Fitting a nanobody to Micromonospora barstar

The chemical problem at this site was to cover a partly nonpolar helical surface without stranding the charged groups around it. The target was barstar, a ribonuclease inhibitor, from Micromonospora, and the binder was a nanobody. Every structure here was predicted, and the effect of each replacement was inferred from computation, with nothing measured.

Target sequence: MTVCRDAAPELPGATVLSGATARTRPALFAALAGALTLPAHLGSTWDALSDVLRDRLDAGPLTLLIIDAGELLVDEPTGQYALLFAVFGDLATSAPHPLRVVLHGASPADR

Starting nanobody: QVQLVQSGGGLVQAGGSLRLSCAASVRGFRIILMGWYRQAPGKQRELVADITSGGFTIYADSGKGRFTISRDNAKNTVYLQMNRLKPEDTAVYYCHAFYDDEEVEEAWGQGTQVTVSS

Numbering ran sequentially along each chain, not by an antibody scheme. In the starting model, the binder's L33 lay against target A82 and A86, while its F98 and V104 met target L83. The binder's T52 and the backbone of its G54 hydrogen-bonded to target D90, and its F56, I58 and L47 made nonpolar contacts. Each trial altered the parent, meaning the best design so far.

Trial 1. F98L+D101H on this target: probable impairment. In CDR3, F98 had rested against target G79 and L83, while D101 had no stable contact. The variant could not be placed reliably, so it offered no new contacts to inspect, and neither replacement could be singled out. The starting design remained the parent.

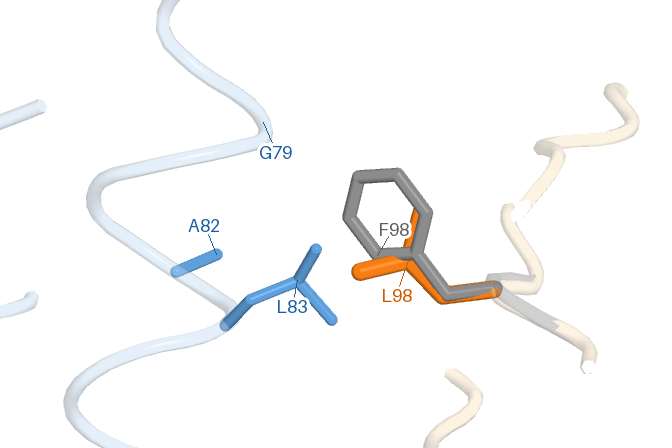
F98L near target G79, A82 and L83, with the variant laid onto the parent's pose; in the close-ups the old side chain is gray, the new one orange and target residues blue. Dashes in these pictures mark polar contacts in a single prediction; the discussion ignores those that don't recur across predictions.

Trial 2. The I32F+D50N change seemed to help predicted binding. In CDR1, I32 had only grazed target L83, whereas the larger phenylalanine settled against it. In CDR2, position 50 lost its charge but kept its faint contact with target A82. The binder's D100 also no longer sat close to the like-charged target D47. Better nonpolar coverage or less repulsion could have contributed, and both replacements were carried forward.

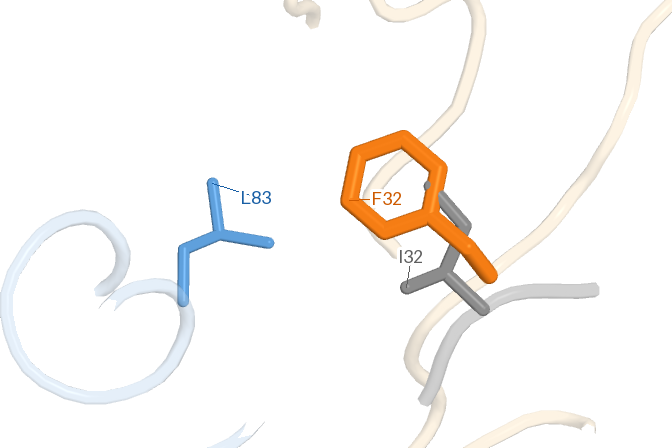
I32F beside target L83.

Trial 3. T52V+E102Q: predicted binding deteriorated sharply versus the parent. T52, in CDR2, had touched target A86 and D90 and hydrogen-bonded to the latter, while E102, in CDR3, had merely brushed target T45. The variant had no dependable pose. Valine resembles threonine in shape but lacks the hydroxyl, which made the lost hydrogen bond the likelier cause, though the pair did not isolate it.

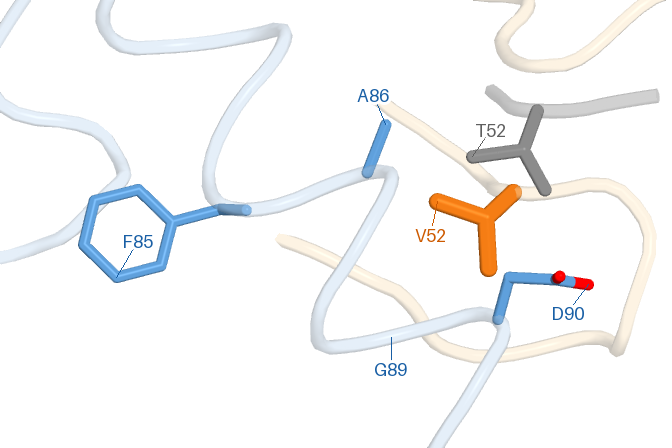
T52V with target F85, A86, G89 and D90.

Trial 4. T52S on this target: probably a wash. Serine gave up threonine's methyl group but kept the hydroxyl, and with it the hydrogen bond to target D90. It also still lay against target A86. The methyl appeared dispensable here, and the parent stayed as it was.

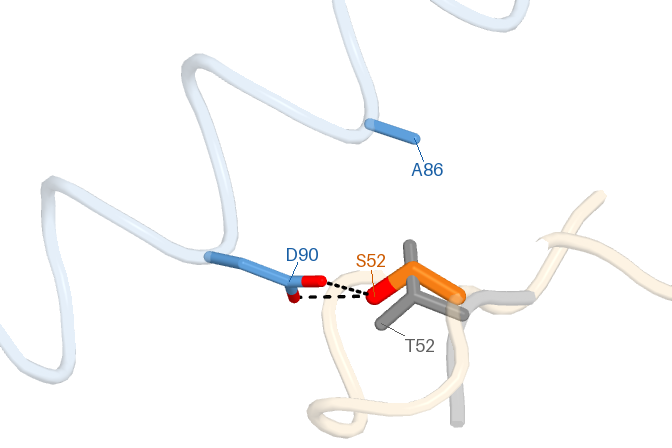
T52S with target A86 and D90.

Trial 5. The F56I change seemed to hurt predicted binding badly. The CDR2 phenylalanine had lain across target M1 and G89, and with isoleucine the complex could not be modelled with confidence. Glycine has no side chain, so it leaves backbone exposed for a flat ring to cover. A branched side chain, though also hydrophobic, probably could not do that job.

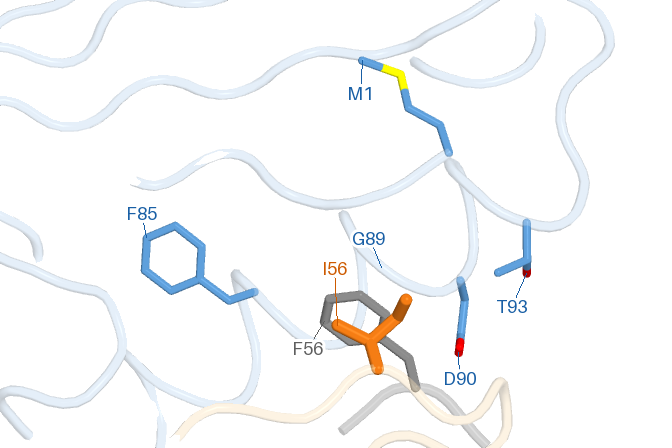
F56I among target M1, F85, G89, D90 and T93.

Trial 6. E106I: predicted binding deteriorated versus the parent. The CDR3 glutamate had made no lasting contact, and isoleucine gained only a glancing one with target T78 and G79. The contacts did not explain the decline, and the replacement was dropped.

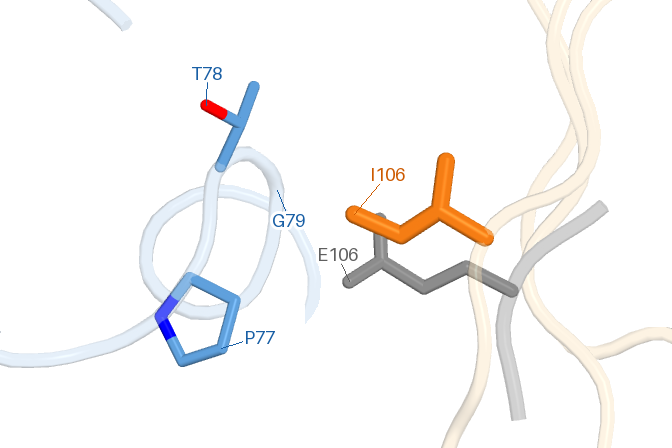
E106I near target P77, T78 and G79.

Trial 7. E102Y on this target: probably no real difference. Glutamate's faint contact with target T45 disappeared, and tyrosine found no regular partner. The binder's D100 moved back near target D47 with no clear net penalty, which suggested that this repulsion was not decisive. The parent was retained.

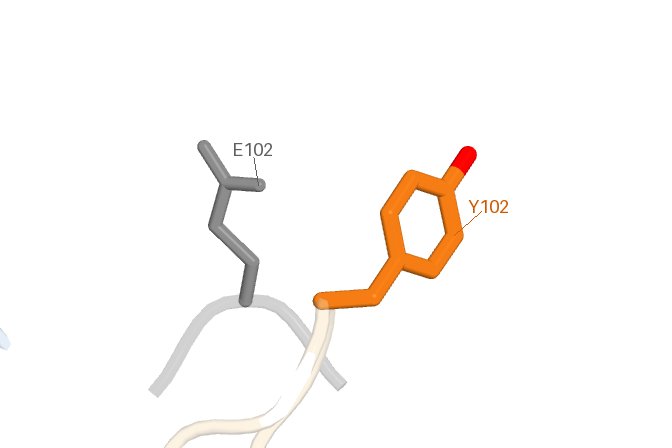
E102Y, with the old binder laid onto the new pose and no target residue close enough to draw.

Trial 8. The F98Y change seemed to do essentially nothing to predicted binding. Tyrosine rested on target G79 and L83 as phenylalanine had, and its hydroxyl gained no hydrogen bond across the interface. The site apparently tolerated the extra polar group without rewarding it, so phenylalanine stayed.

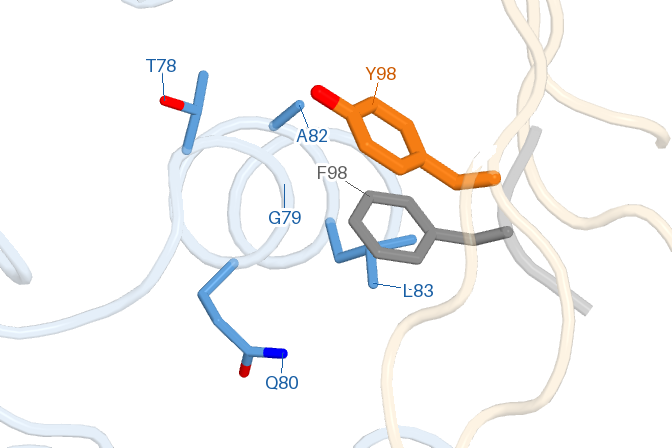
F98Y with target T78, G79, Q80, A82 and L83.

Trial 9. F56R: predicted binding fell far below the parent's. The ring that had covered target M1 and G89 gave way to a flexible, positive side chain, and no trustworthy pose emerged. Although target D90 was nearby, a complementary charge apparently could not make up for the aromatic contact.

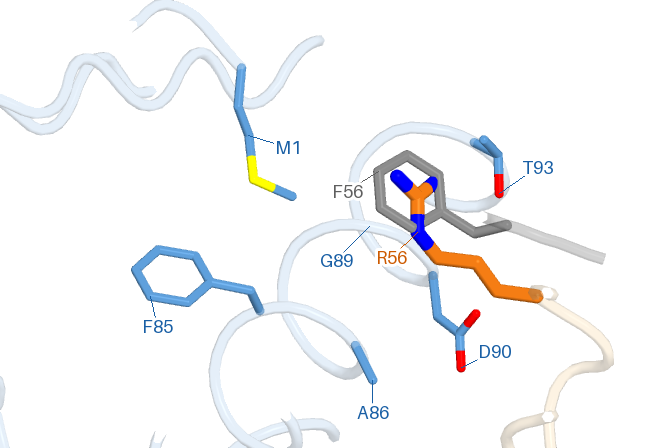
F56R among target M1, F85, A86, G89, D90 and T93.

Trial 10. L33F+F56G on this target: probable severe impairment. L33, in CDR1, had fitted against target A82 and A86, where a ring might have been crowded. Glycine at 56 removed the side chain covering target M1 and G89. The variant's placement was uncertain, and because the other replacements of F56 had been so costly alone, little could be concluded about L33F.

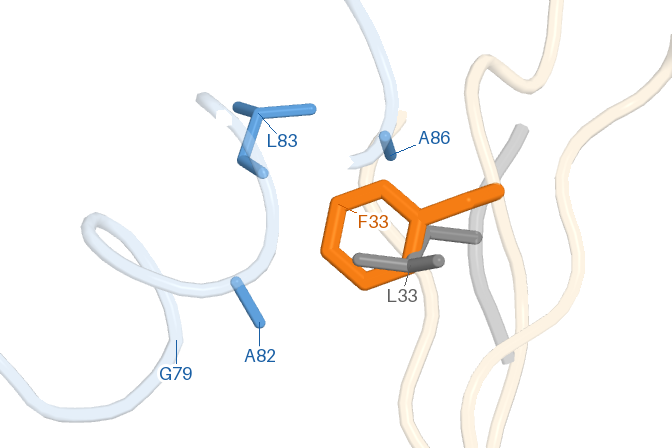
L33F with target G79, A82, L83 and A86.

Trial 11. The F98D change seemed to hurt predicted binding. Aspartate still touched target G79 and L83, but the pose shifted. The binder's D100 now lay against target T45 and W46 and hydrogen-bonded to the W46 backbone. Those gains presumably did not repay the cost of putting a carboxylate, which prefers water, against a nonpolar patch.

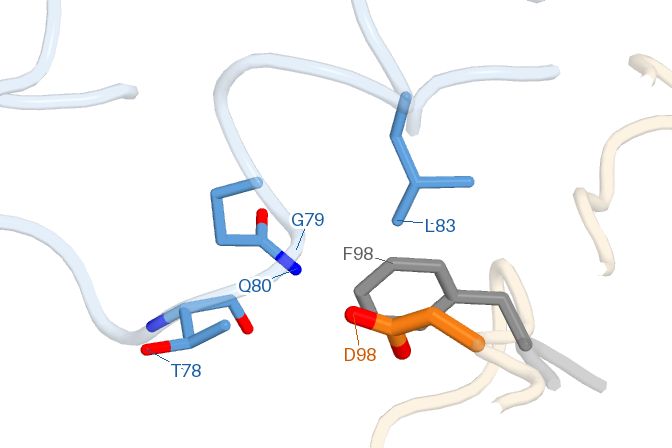
F98D with target T78, G79, Q80 and L83.

Trial 12. Y59F+F98L: predicted binding improved over the parent. Position 59, in CDR2, lost its hydroxyl and still only skimmed target A109. Leucine at 98 kept the contacts with target G79 and L83, so that patch did not appear to need a ring. The contacts did not reveal the source of the gain, and both replacements entered the new parent. F98L had fared differently in trial 1, but with another partner and on another background.

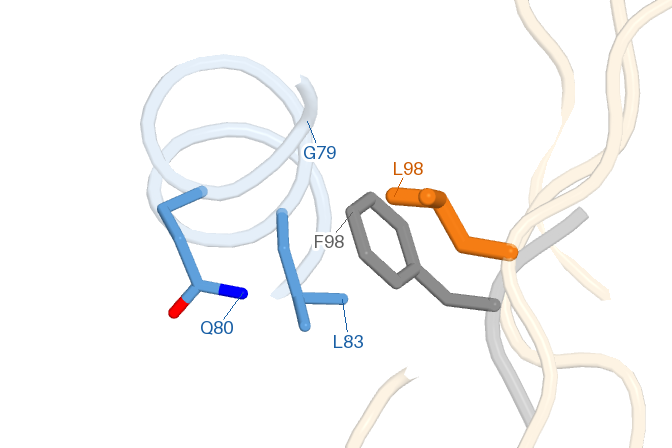
F98L with target G79, Q80 and L83.

Trial 13. T52D+F59Y on this target: probable severe impairment. Aspartate put a negative charge where threonine had hydrogen-bonded to target D90, while position 59, at the edge of target A109, reverted to tyrosine. No reliable pose was found. Earlier parents had accommodated that tyrosine, so repulsion between the aspartates was the more plausible cause.

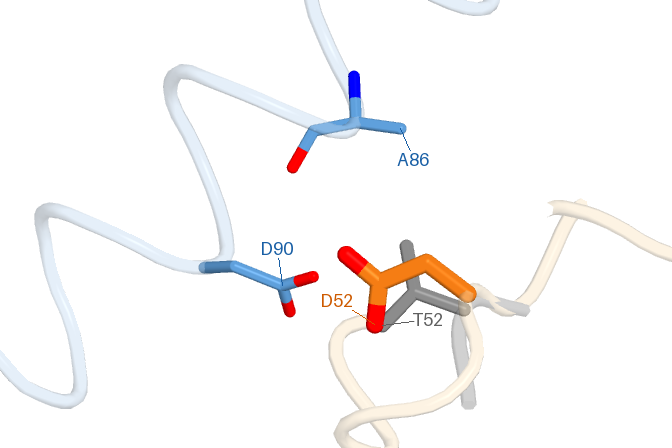
T52D near target A86 and D90, with the variant laid onto the parent's pose.

Trial 14. The T52S change seemed to help predicted binding. Serine kept the hydrogen bond to target D90 while giving up threonine's close fit against target A86 and D90. The same replacement had been neutral in trial 4, before Y59F+F98L, so its value may have depended on the background, though the contacts did not show how. Serine was carried forward.

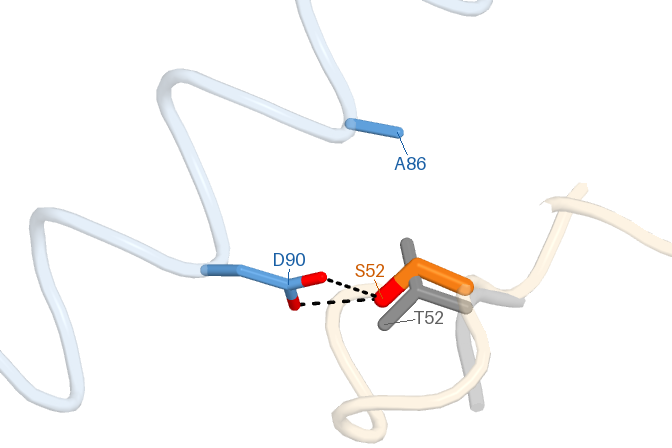
T52S beside target A86 and D90.

Trial 15. S52K: predicted binding deteriorated steeply versus the parent. In place of serine's hydrogen bond, lysine formed a salt bridge with target D90 and stretched along target L83, A86 and V87. Elsewhere the binder's Y37 and R45 reached target T78, and its L33 gained contact with target L83 as its V104 lost it. The long side chain had probably disturbed a fit suited to a small residue, despite the new contacts, and serine stayed.

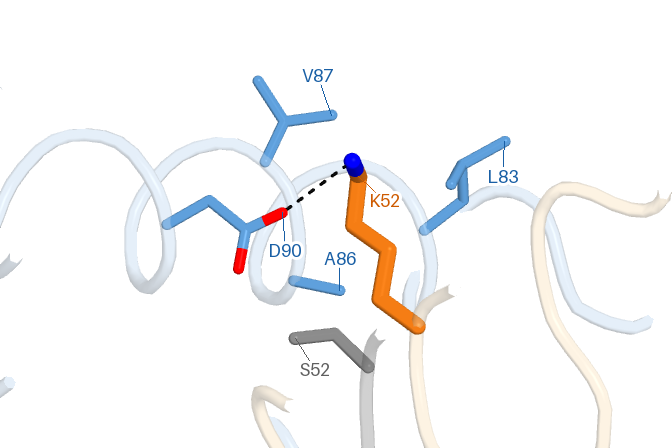
S52K with target L83, A86, V87 and D90.

Trial 16. Y99N on this target: probable improvement. Neither residue at this CDR3 position held a contact with the target, so the effect appeared indirect, perhaps through the loop's shape. The binder's D100 gained a salt bridge with target R25, its G54 backbone regained the hydrogen bond to target D90, and its L33 met target L83. In exchange, its F32 and V104 left L83, and its R30 lost a salt bridge with target D47. This variant became the parent.

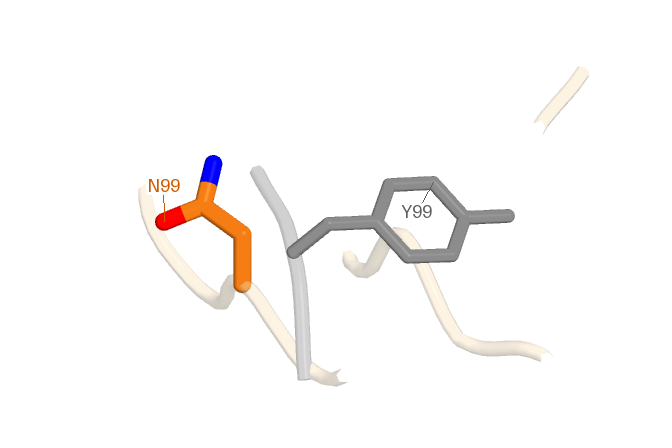
Y99N, with no target residue close enough to draw.

Trial 17. The F56R+F59Y change seemed to hurt predicted binding greatly. It removed the ring from target M1 and G89 and restored tyrosine near target A109, leaving no credible pose. F56R alone had done similar damage in trial 9, which made it the main suspect.

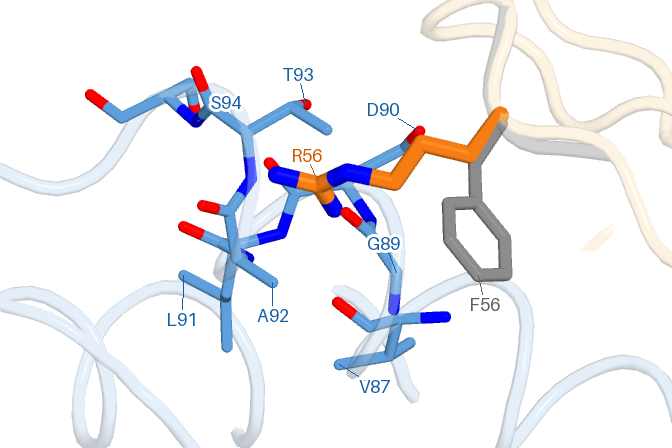
F56R near target V87, G89, D90 and T93, with the variant laid onto the parent's pose.

The best design was therefore the one from trial 16, carrying I32F+D50N+T52S+Y59F+F98L+Y99N. Its predicted binding was far better than the starting design's, and its interface was modelled with confidence.

Final nanobody: QVQLVQSGGGLVQAGGSLRLSCAASVRGFRIFLMGWYRQAPGKQRELVANISSGGFTIFADSGKGRFTISRDNAKNTVYLQMNRLKPEDTAVYYCHALNDDEEVEEAWGQGTQVTVSS

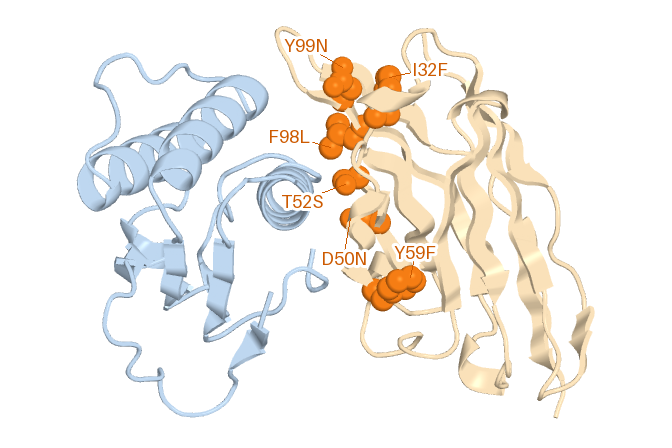
The whole final complex, with the target pale blue, the binder pale orange and the side chains that differ from the start as orange spheres.

What did this target want from a binder? The predictions favored phenylalanine at binder position 56, over target M1 and G89, and a small hydroxyl side chain at 52, ultimately serine, hydrogen-bonding to target D90 alongside the backbone of binder G54. They favored a largely nonpolar side chain at 98, where leucine, phenylalanine and tyrosine could each cover target G79 and L83.

In the final model, the binder's L33 covered target A82 and L83, its I58 met target P108 and A109, and its L47 also met A109, though none was tested alone. Salt bridges joined binder D61 to target R5 and binder D100 to target R25. Helped perhaps by asparagine at 99, D100 also lay against target W46 and L83 and hydrogen-bonded to target Q80. The binder's D101 remained near the like-charged target D47.

The predictions argued against giving up the ring at 56, putting a carboxylate at 98 or introducing isoleucine at 106. They also disfavored lysine at 52, even with its salt bridge, and probably valine or aspartate there too.